The target is a DUF3848 domain-containing protein from Eubacteriales.

Target sequence: MTKNEILNHKVWQKMQAELDSFISEFKTKPPGELIESAYELIYKQDILQSFDFDVDGNYPLTDEQAKALLSMKNPLDYLYQEWLDYDDSVLDTLRQSNDFAIDKQIERLKTRAEKEREVR

Starting nanobody, numbered sequentially rather than by an antibody scheme: EVQLVESGGGLVQPGRSLTLSCAASGFDVYDFFTGWYRQAPGKQRELVAAIRRRSTLYADSVKGRFTISRDNAKNSIYLQMNSLRPEDTALYYCARVTKSRNGGLDIVWGQGTQVTVSS

Predicted complex (target, then binder):
């Protein structure tokens, strides 16, 4: 497997594990949380599926994009929270929201590296 | 205008089956979170089942007995309810849930269809 293929596979594994953990927690939630929790579960499933990681020969992320997502503890939750804040008053998709959110994390990592160079 | 119209409710005996339908207009059911909720007298409205694209979700209380499905050509969702129990008695609502511009959720509800499971 190439480096890019390995990175894409790692992102997929990490997000799938995160989704499985959320499903386990969902089963313990009280009825009053069902609307928000159900929406969150369905959209997290759809966010993960939107990358098409499970299509043969498909590696949708660049090395930079994959590294940005792998730098986070909970990249699937990050993408979901960014979806909630994303302006969908135009014709938006989860794919467009994901791309925007990933770019934001890339920029945050660049800013952090610049600040660390400025400090001793 | 977004509208949801439920049908198929009724009085049935325990152990029997019933199919609820929800005809949607003003949006494409494939692309949006839609689902079934129910409310029994004196209780909070609760999730029954939801669907968006290839993803489905069921409340634990109905898993294995109820099946949500979608017909994209008719822009409709359905709830197949098997092995009905008296505790399934409720007003059943079809709903579409979208995010609001202020960070919360917006819900469009149908008027509901009554399901009564009784001897």
């Amino acid at each position: 497997m190439t480096k890019n293929e390995i990175l894409n596979h790692k992102v997929w594994q990490k997000m799938q594990a995160e989704l499985d953990s959320f499903i386990s927690e969902f089963k313990t939630k009280p009825p009053g949380e069902l609307i928000e929790s159900a929406y969150e579960l369905i959209y997290k499933q759809d966010i993960l599926q939107s990358f098409d990681f499970d299509v043969d020969g498909n590696y949708p992320l660049t090395d930079e994009q994959a590294k940005a997502l792998l730098s986070m503890k909970n990249p699937l939750d990050y993408l979901y929270q960014e979806w909630l804040d994303y302006d969908d008053s135009v014709l938006d998709t989860l794919r467009q929201s994901n791309d925007f959110a990933i770019d934001k994390q890339i920029e945050r990592l660049k800013t952090r590296a610049e600040k660390e160079r400025e400090v001793r | 205008e977004v509208q949801l119209v439920e049908s198929g409710g009724g009085l049935v005996q325990p152990g029997r089956s019933l199919t609820l339908s929800c005809a949607a207009s003003g949006f494409d059911v494939y692309d949006f979170f839609t689902g079934w909720y129910r409310q029994a007298p004196g209780k909070q409205r609760e999730l029954v089942a939801a669907i968006r694209r290839r993803s489905t979700l069921y409340a634990d209380s109905v898993k294995g007995r109820f099946t949500i499905s979608r017909d994209n050509a008719k822009n409709s969702i359905y709830l197949q309810m098997n092995s009905l129990r008296p505790e399934d008695t409720a007003l059943y609502y079809c709903a579409r849930v979208t995010k609001s511009r202020n960070g919360g959720l917006d819900i469009v509800w149908g008027q509901g269809t009554q399901v009564t499971v009784s001897s």

All structures and binding outcomes described here were predicted by computation, not measured.

The first trial made the mutation S55T in the binder's CDR2, where serine hydrogen-bonded to target D46. Predicted affinity fell, and the starting design remained the template, the best design so far. No reliable placement emerged for the variant. Threonine keeps the hydroxyl, so its branching methyl may have made that group harder to orient.

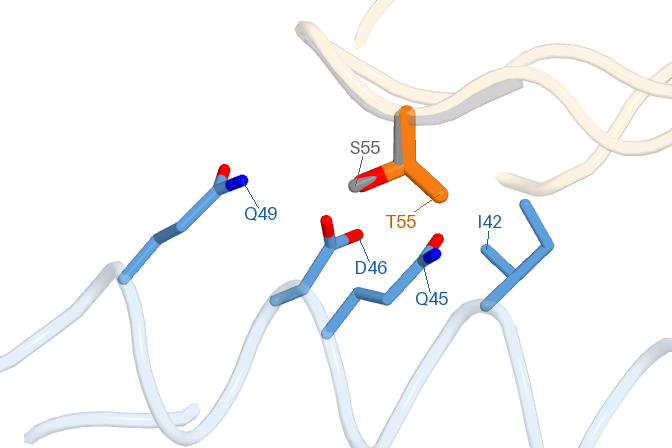
S55T overlaid on the template's pose near target D46 and Q49, with the old side chain gray, the new one orange and target residues blue. These views use one predicted model apiece and draw its polar contacts as dashes; the text follows the consensus of the predictions, so the two can differ.

F33W enlarged a CDR1 ring that rested against target A38, Y39 and I42. The variant was far inferior by the score. Its contacts were uncertain, but this hydrophobic patch may have lacked room for an indole.

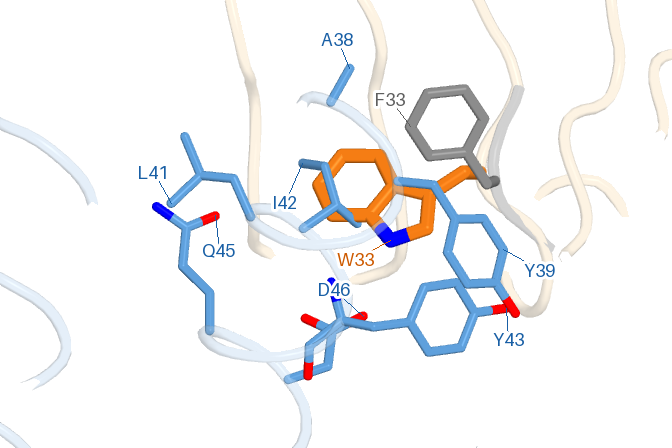
F33W overlaid on the template's pose, beside target A38, Y39 and I42.

Next came A50Y/K99V. Binder A50 grazed target I42, while K99 in CDR3 hydrogen-bonded to the backbone of target W83 and Y86 and lay against W83, L84 and D88. Predicted affinity fell sharply, and the complex could not be modelled with confidence. Crowding by tyrosine or the loss of lysine's reach could have been responsible.

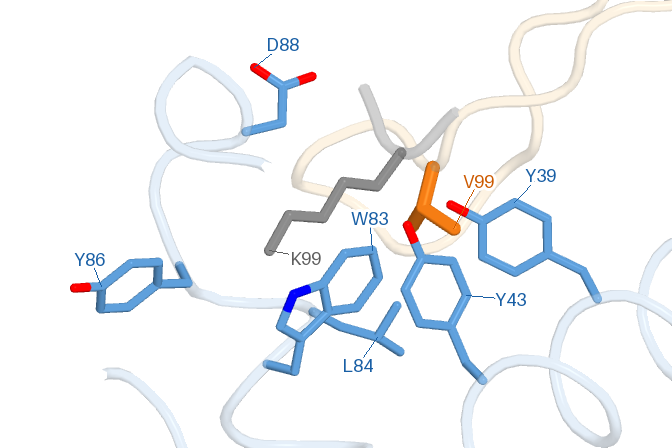
K99V near target W83, L84, Y86 and D88.

K99P/N102S replaced the same lysine along with a CDR3 asparagine that had no consistent partner. By the score, the pair was inferior. Its binding mode was unclear, though proline, which restricts the backbone and lacks an amide hydrogen, may have distorted the loop.

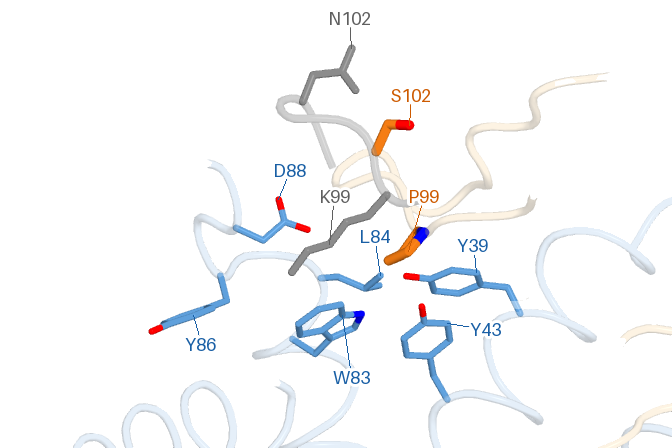
K99P/N102S overlaid on the template's pose, near target W83, L84, Y86 and D88.

K99R/L105F kept the positive charge at binder position 99 and put a ring where L105 met target E36 and Y39. Predicted affinity fell. With no trustworthy structure, the loss could not be assigned to either mutation.

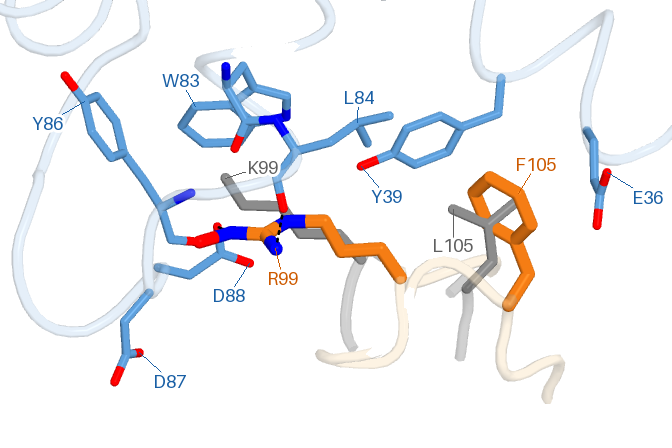
K99R/L105F with target E36, Y39, W83 and D88.

F33Y/K99L added a hydroxyl to the ring facing target A38, Y39 and I42, and removed the amine that bonded to the target backbone. This design was inferior by the score and had no dependable docking arrangement. Burying a polar group or giving up those hydrogen bonds might each have carried a cost.

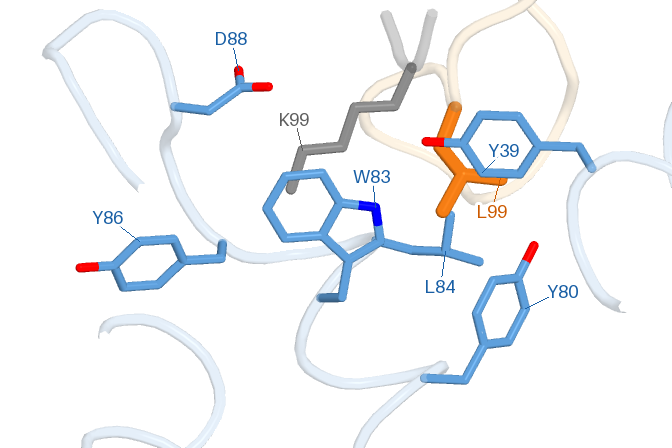
K99L overlaid on the template's pose, near target W83, L84 and Y86.

T56S/T98I altered two peripheral binder residues: T56 brushed target I42 and Q45, and T98 brushed target Y39. Predicted affinity was essentially unchanged, so the template stayed. Binder S56 made no lasting contact and I98 still only skimmed the tyrosine, suggesting that neither change engaged the target much.

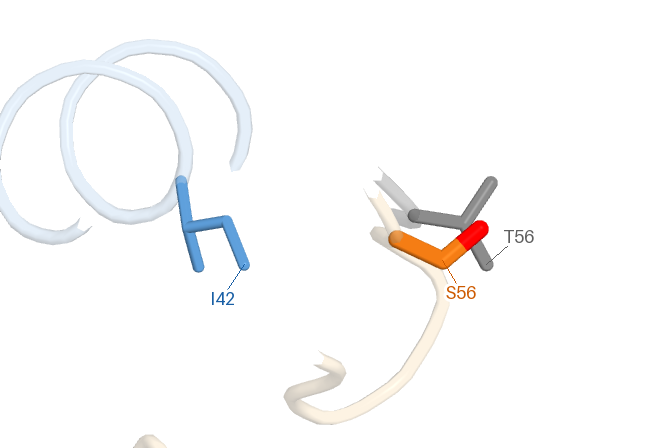
T56S beside target I42.

K99H changed only the lysine that reached target W83, L84, Y86 and D88. Predicted affinity rose, and this variant became the template. Histidine sat against target Y39 and L84 and hydrogen-bonded to the backbone of L84 and Y86, while its own backbone bonded to target D88. Binder F32 and T98 also gained contact with D88, and binder R101 with target D85. The compact polar ring probably let CDR3 settle closer to this stretch.

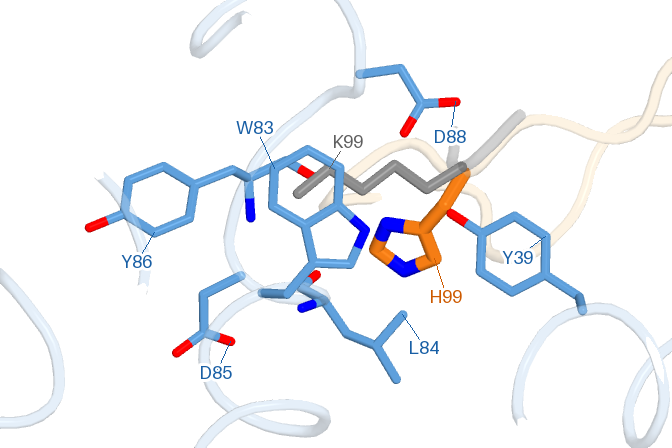
K99H among target Y39, L84, Y86 and D88.

T56L/V97I enlarged both the peripheral binder T56 and V97, a CDR3 residue pressed against target Y39. The result was far inferior by the score, with no convincing bound structure. An extra carbon may have overfilled the space beside Y39, although the leucine could equally have been at fault.

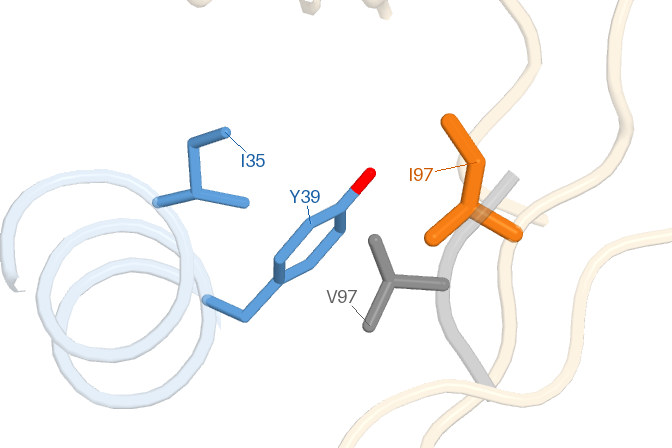
V97I beside target I35 and Y39.

R52M replaced a CDR2 arginine that lay along target I42 and Y43, hydrogen-bonded to Y43 and formed a salt bridge with target D46. There was a large fall in predicted affinity. The new contacts were unresolved, but methionine offers length without charge or a hydrogen-bond donor, which suggested that the polar interactions mattered.

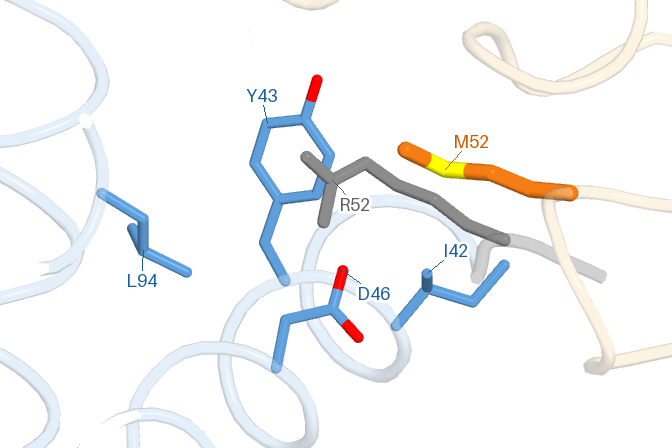
R52M near target I42, Y43 and D46.

A50S added a hydroxyl to the binder alanine at the edge of target I42. Predicted affinity fell steeply, and the nanobody could not be placed reliably. Such a light contact hardly explained the loss; perhaps the site tolerated neither extra volume nor polarity.

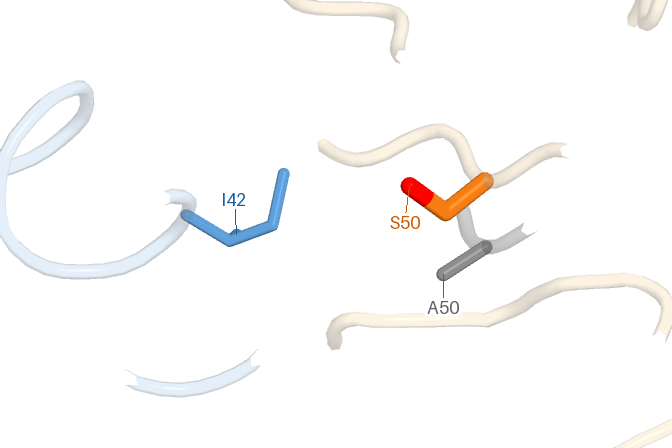
A50S next to target I42.

R52Y put an aromatic ring in place of the arginine that engaged target I42, Y43 and D46. It was inferior by the score. Tyrosine touched all three but made neither the salt bridge nor the hydrogen bond, and binder S55 lost its bond to D46. New contacts from binder H99 to target Y39 and W83 apparently did not compensate.

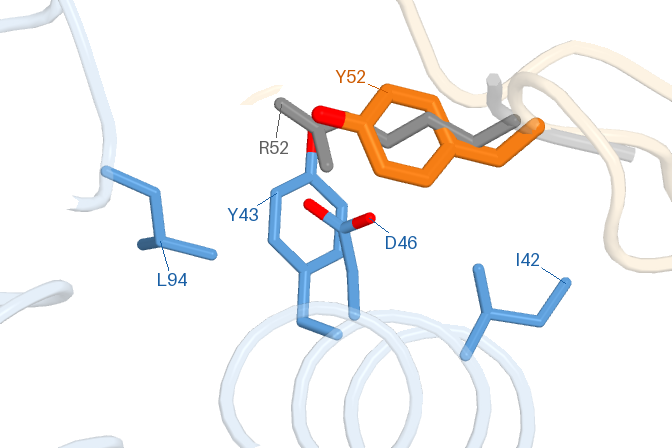
R52Y with target I42, Y43 and D46.

In F32Q/S55N, the outgoing phenylalanine leaned on target D88, while the serine touched target I42 and bonded to D46. The pair was superior by the score and joined K99H in the template. Binder Q32 only grazed target D88 and S89, whereas N55 rested on target Q45 and hydrogen-bonded to Q49. Either the new amide pairing or the removal of a hydrophobic ring beside an acid could have helped.

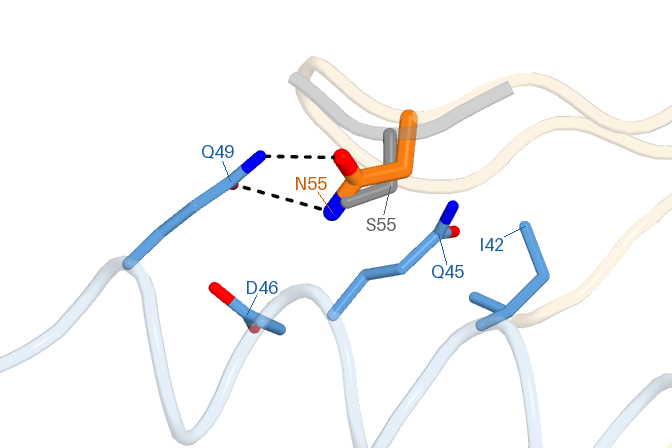
S55N near target Q45, D46 and Q49.

D31N/L105Y neutralized a CDR1 residue in faint contact with target Y43 and L91, and replaced the leucine against target E36 and Y39. Predicted affinity rose, and both mutations were carried forward. Each kept its predecessor's partners, while binder H99 lost its bond to the backbone of target Y86. A broader ring against Y39 or less negative charge near an acidic target might have explained the gain, but the contacts did not settle it.

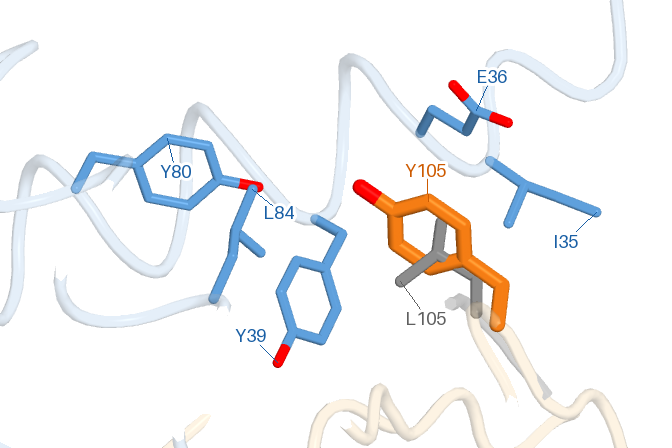
L105Y beside target E36 and Y39.

N55S/H99K restored two starting residues, removing the asparagine at target Q45 and Q49 and the histidine at target Y39, L84 and D88. By the score, this was far inferior to the template. Serine bonded to target D46 and Q49, and lysine recovered its original contacts, but binder T98 and R101 lost their hold on target D88 and D85. That loosening fitted the earlier benefit of K99H alone, though N55S may have contributed.

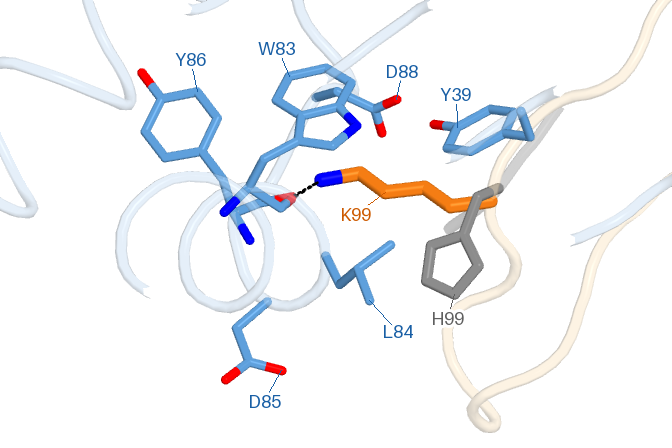
H99K among target W83, L84, D85, Y86 and D88.

R52G/T56W removed the side chain bridging to target D46 and placed a large ring where threonine skimmed target I42 and Q45. Predicted affinity fell a long way. Both new residues made only marginal contact with I42, and binder V97 parted from target I35. A new hydrogen bond from binder N55 to D46 seemed a poor substitute for the salt bridge.

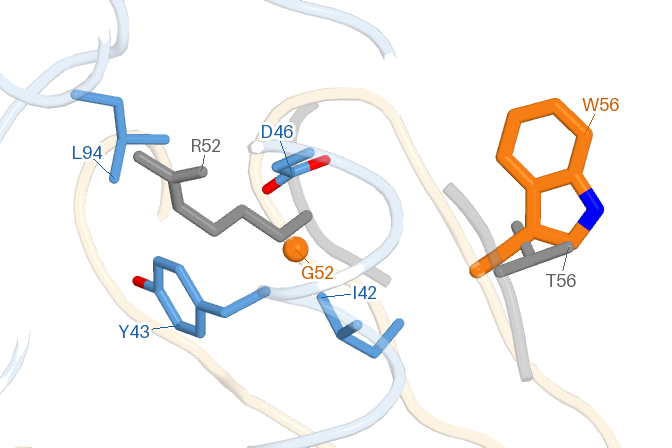
R52G/T56W near target I42, Y43 and D46.

Q32Y/H99K exchanged a glutamine lightly touching target Y43, D88 and S89, together with the histidine bonded to target L84 and D88. The variant proved far inferior by the score. Tyrosine found no stable partner, and with lysine back in its old arrangement, binder T98 and R101 again lost their contacts. The repetition pointed toward H99K without excluding a cost from Q32Y.

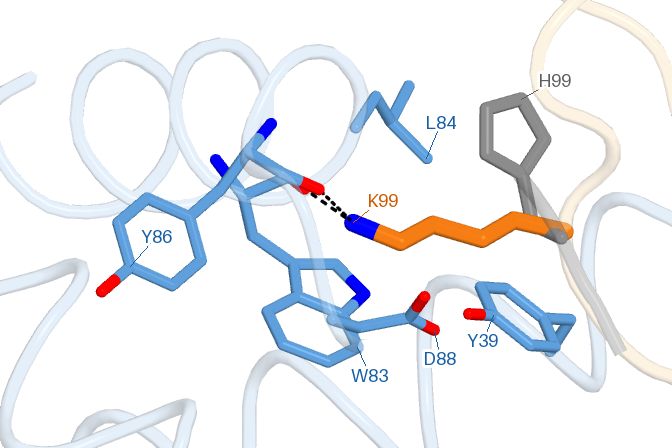
H99K beside target W83, L84, Y86 and D88.

N55H replaced the amide that rested on target Q45 and bonded to Q49. Predicted affinity fell markedly. Histidine lay against target Q45, D46 and Q49 without hydrogen-bonding to any, so it probably covered polar groups while leaving them unsatisfied.

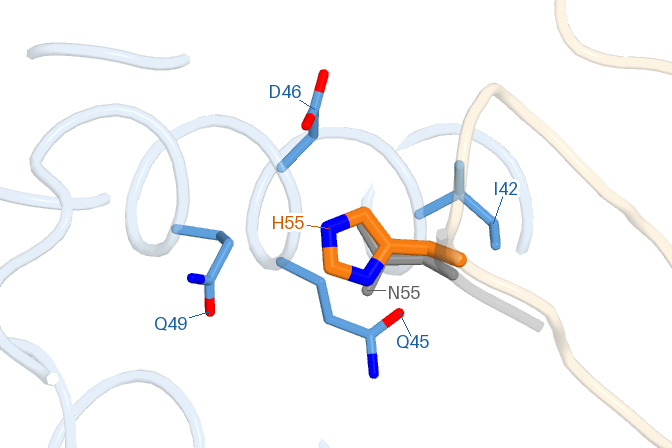
N55H with target Q45, D46 and Q49.

R52G, on its own, took away the arginine spanning target I42, Y43 and D46. The design was far inferior by the score. Glycine scarcely reached I42 and D46, and a second salt bridge, from binder R53 to target D92, also disappeared. Losing the arginine was thus enough for a large predicted loss without T56W, probably because it anchored CDR2.

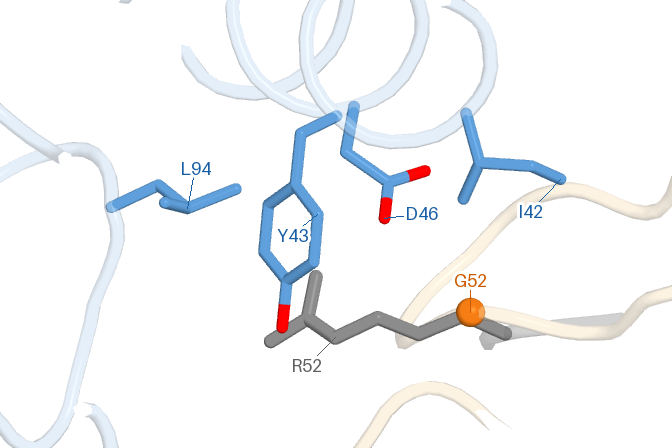
R52G near target I42, Y43 and D46.

The best design overall carried D31N/F32Q/S55N/K99H/L105Y. It was far superior to the start by the score, and its interface was predicted with moderate confidence.

Final sequence: EVQLVESGGGLVQPGRSLTLSCAASGFDVYNQFTGWYRQAPGKQRELVAAIRRRNTLYADSVKGRFTISRDNAKNSIYLQMNSLRPEDTALYYCARVTHSRNGGYDIVWGQGTQVTVSS

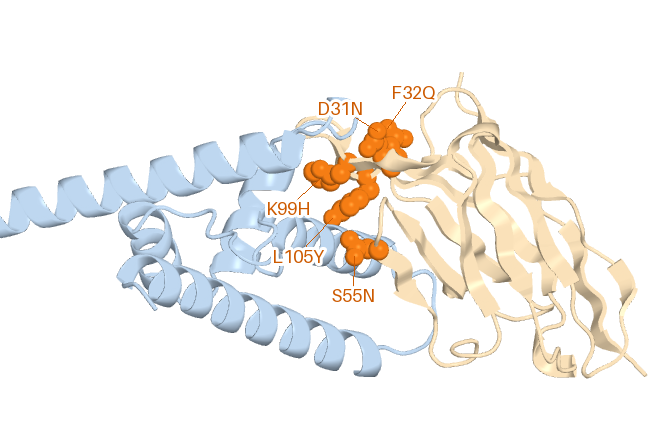
The final complex, with the target pale blue, the binder pale orange and side chains that differ from the start as orange spheres.

Against this target, the predictions favored a snug hydrophobic center, with binder F33, L57, V97 and I107 covering the patch around target I35, A38, Y39 and I42. Binder framework residues Y37, R45, E46, L47 and W109 held target G32 and E33, though these contacts went untested. The clearest preferences were for arginine at binder position 52, pairing with target D46 and Y43, and histidine at 99, fitting against target Y39 and the stretch from L84 to D88. A small hydrogen-bonding side chain suited position 55, with asparagine reaching target Q49, but N55, like binder N31, Q32 and Y105, brought a gain only as part of a pair. The predictions disfavored removing the charge at binder position 52, tryptophan at 33, serine in place of A50, and threonine or histidine at 55.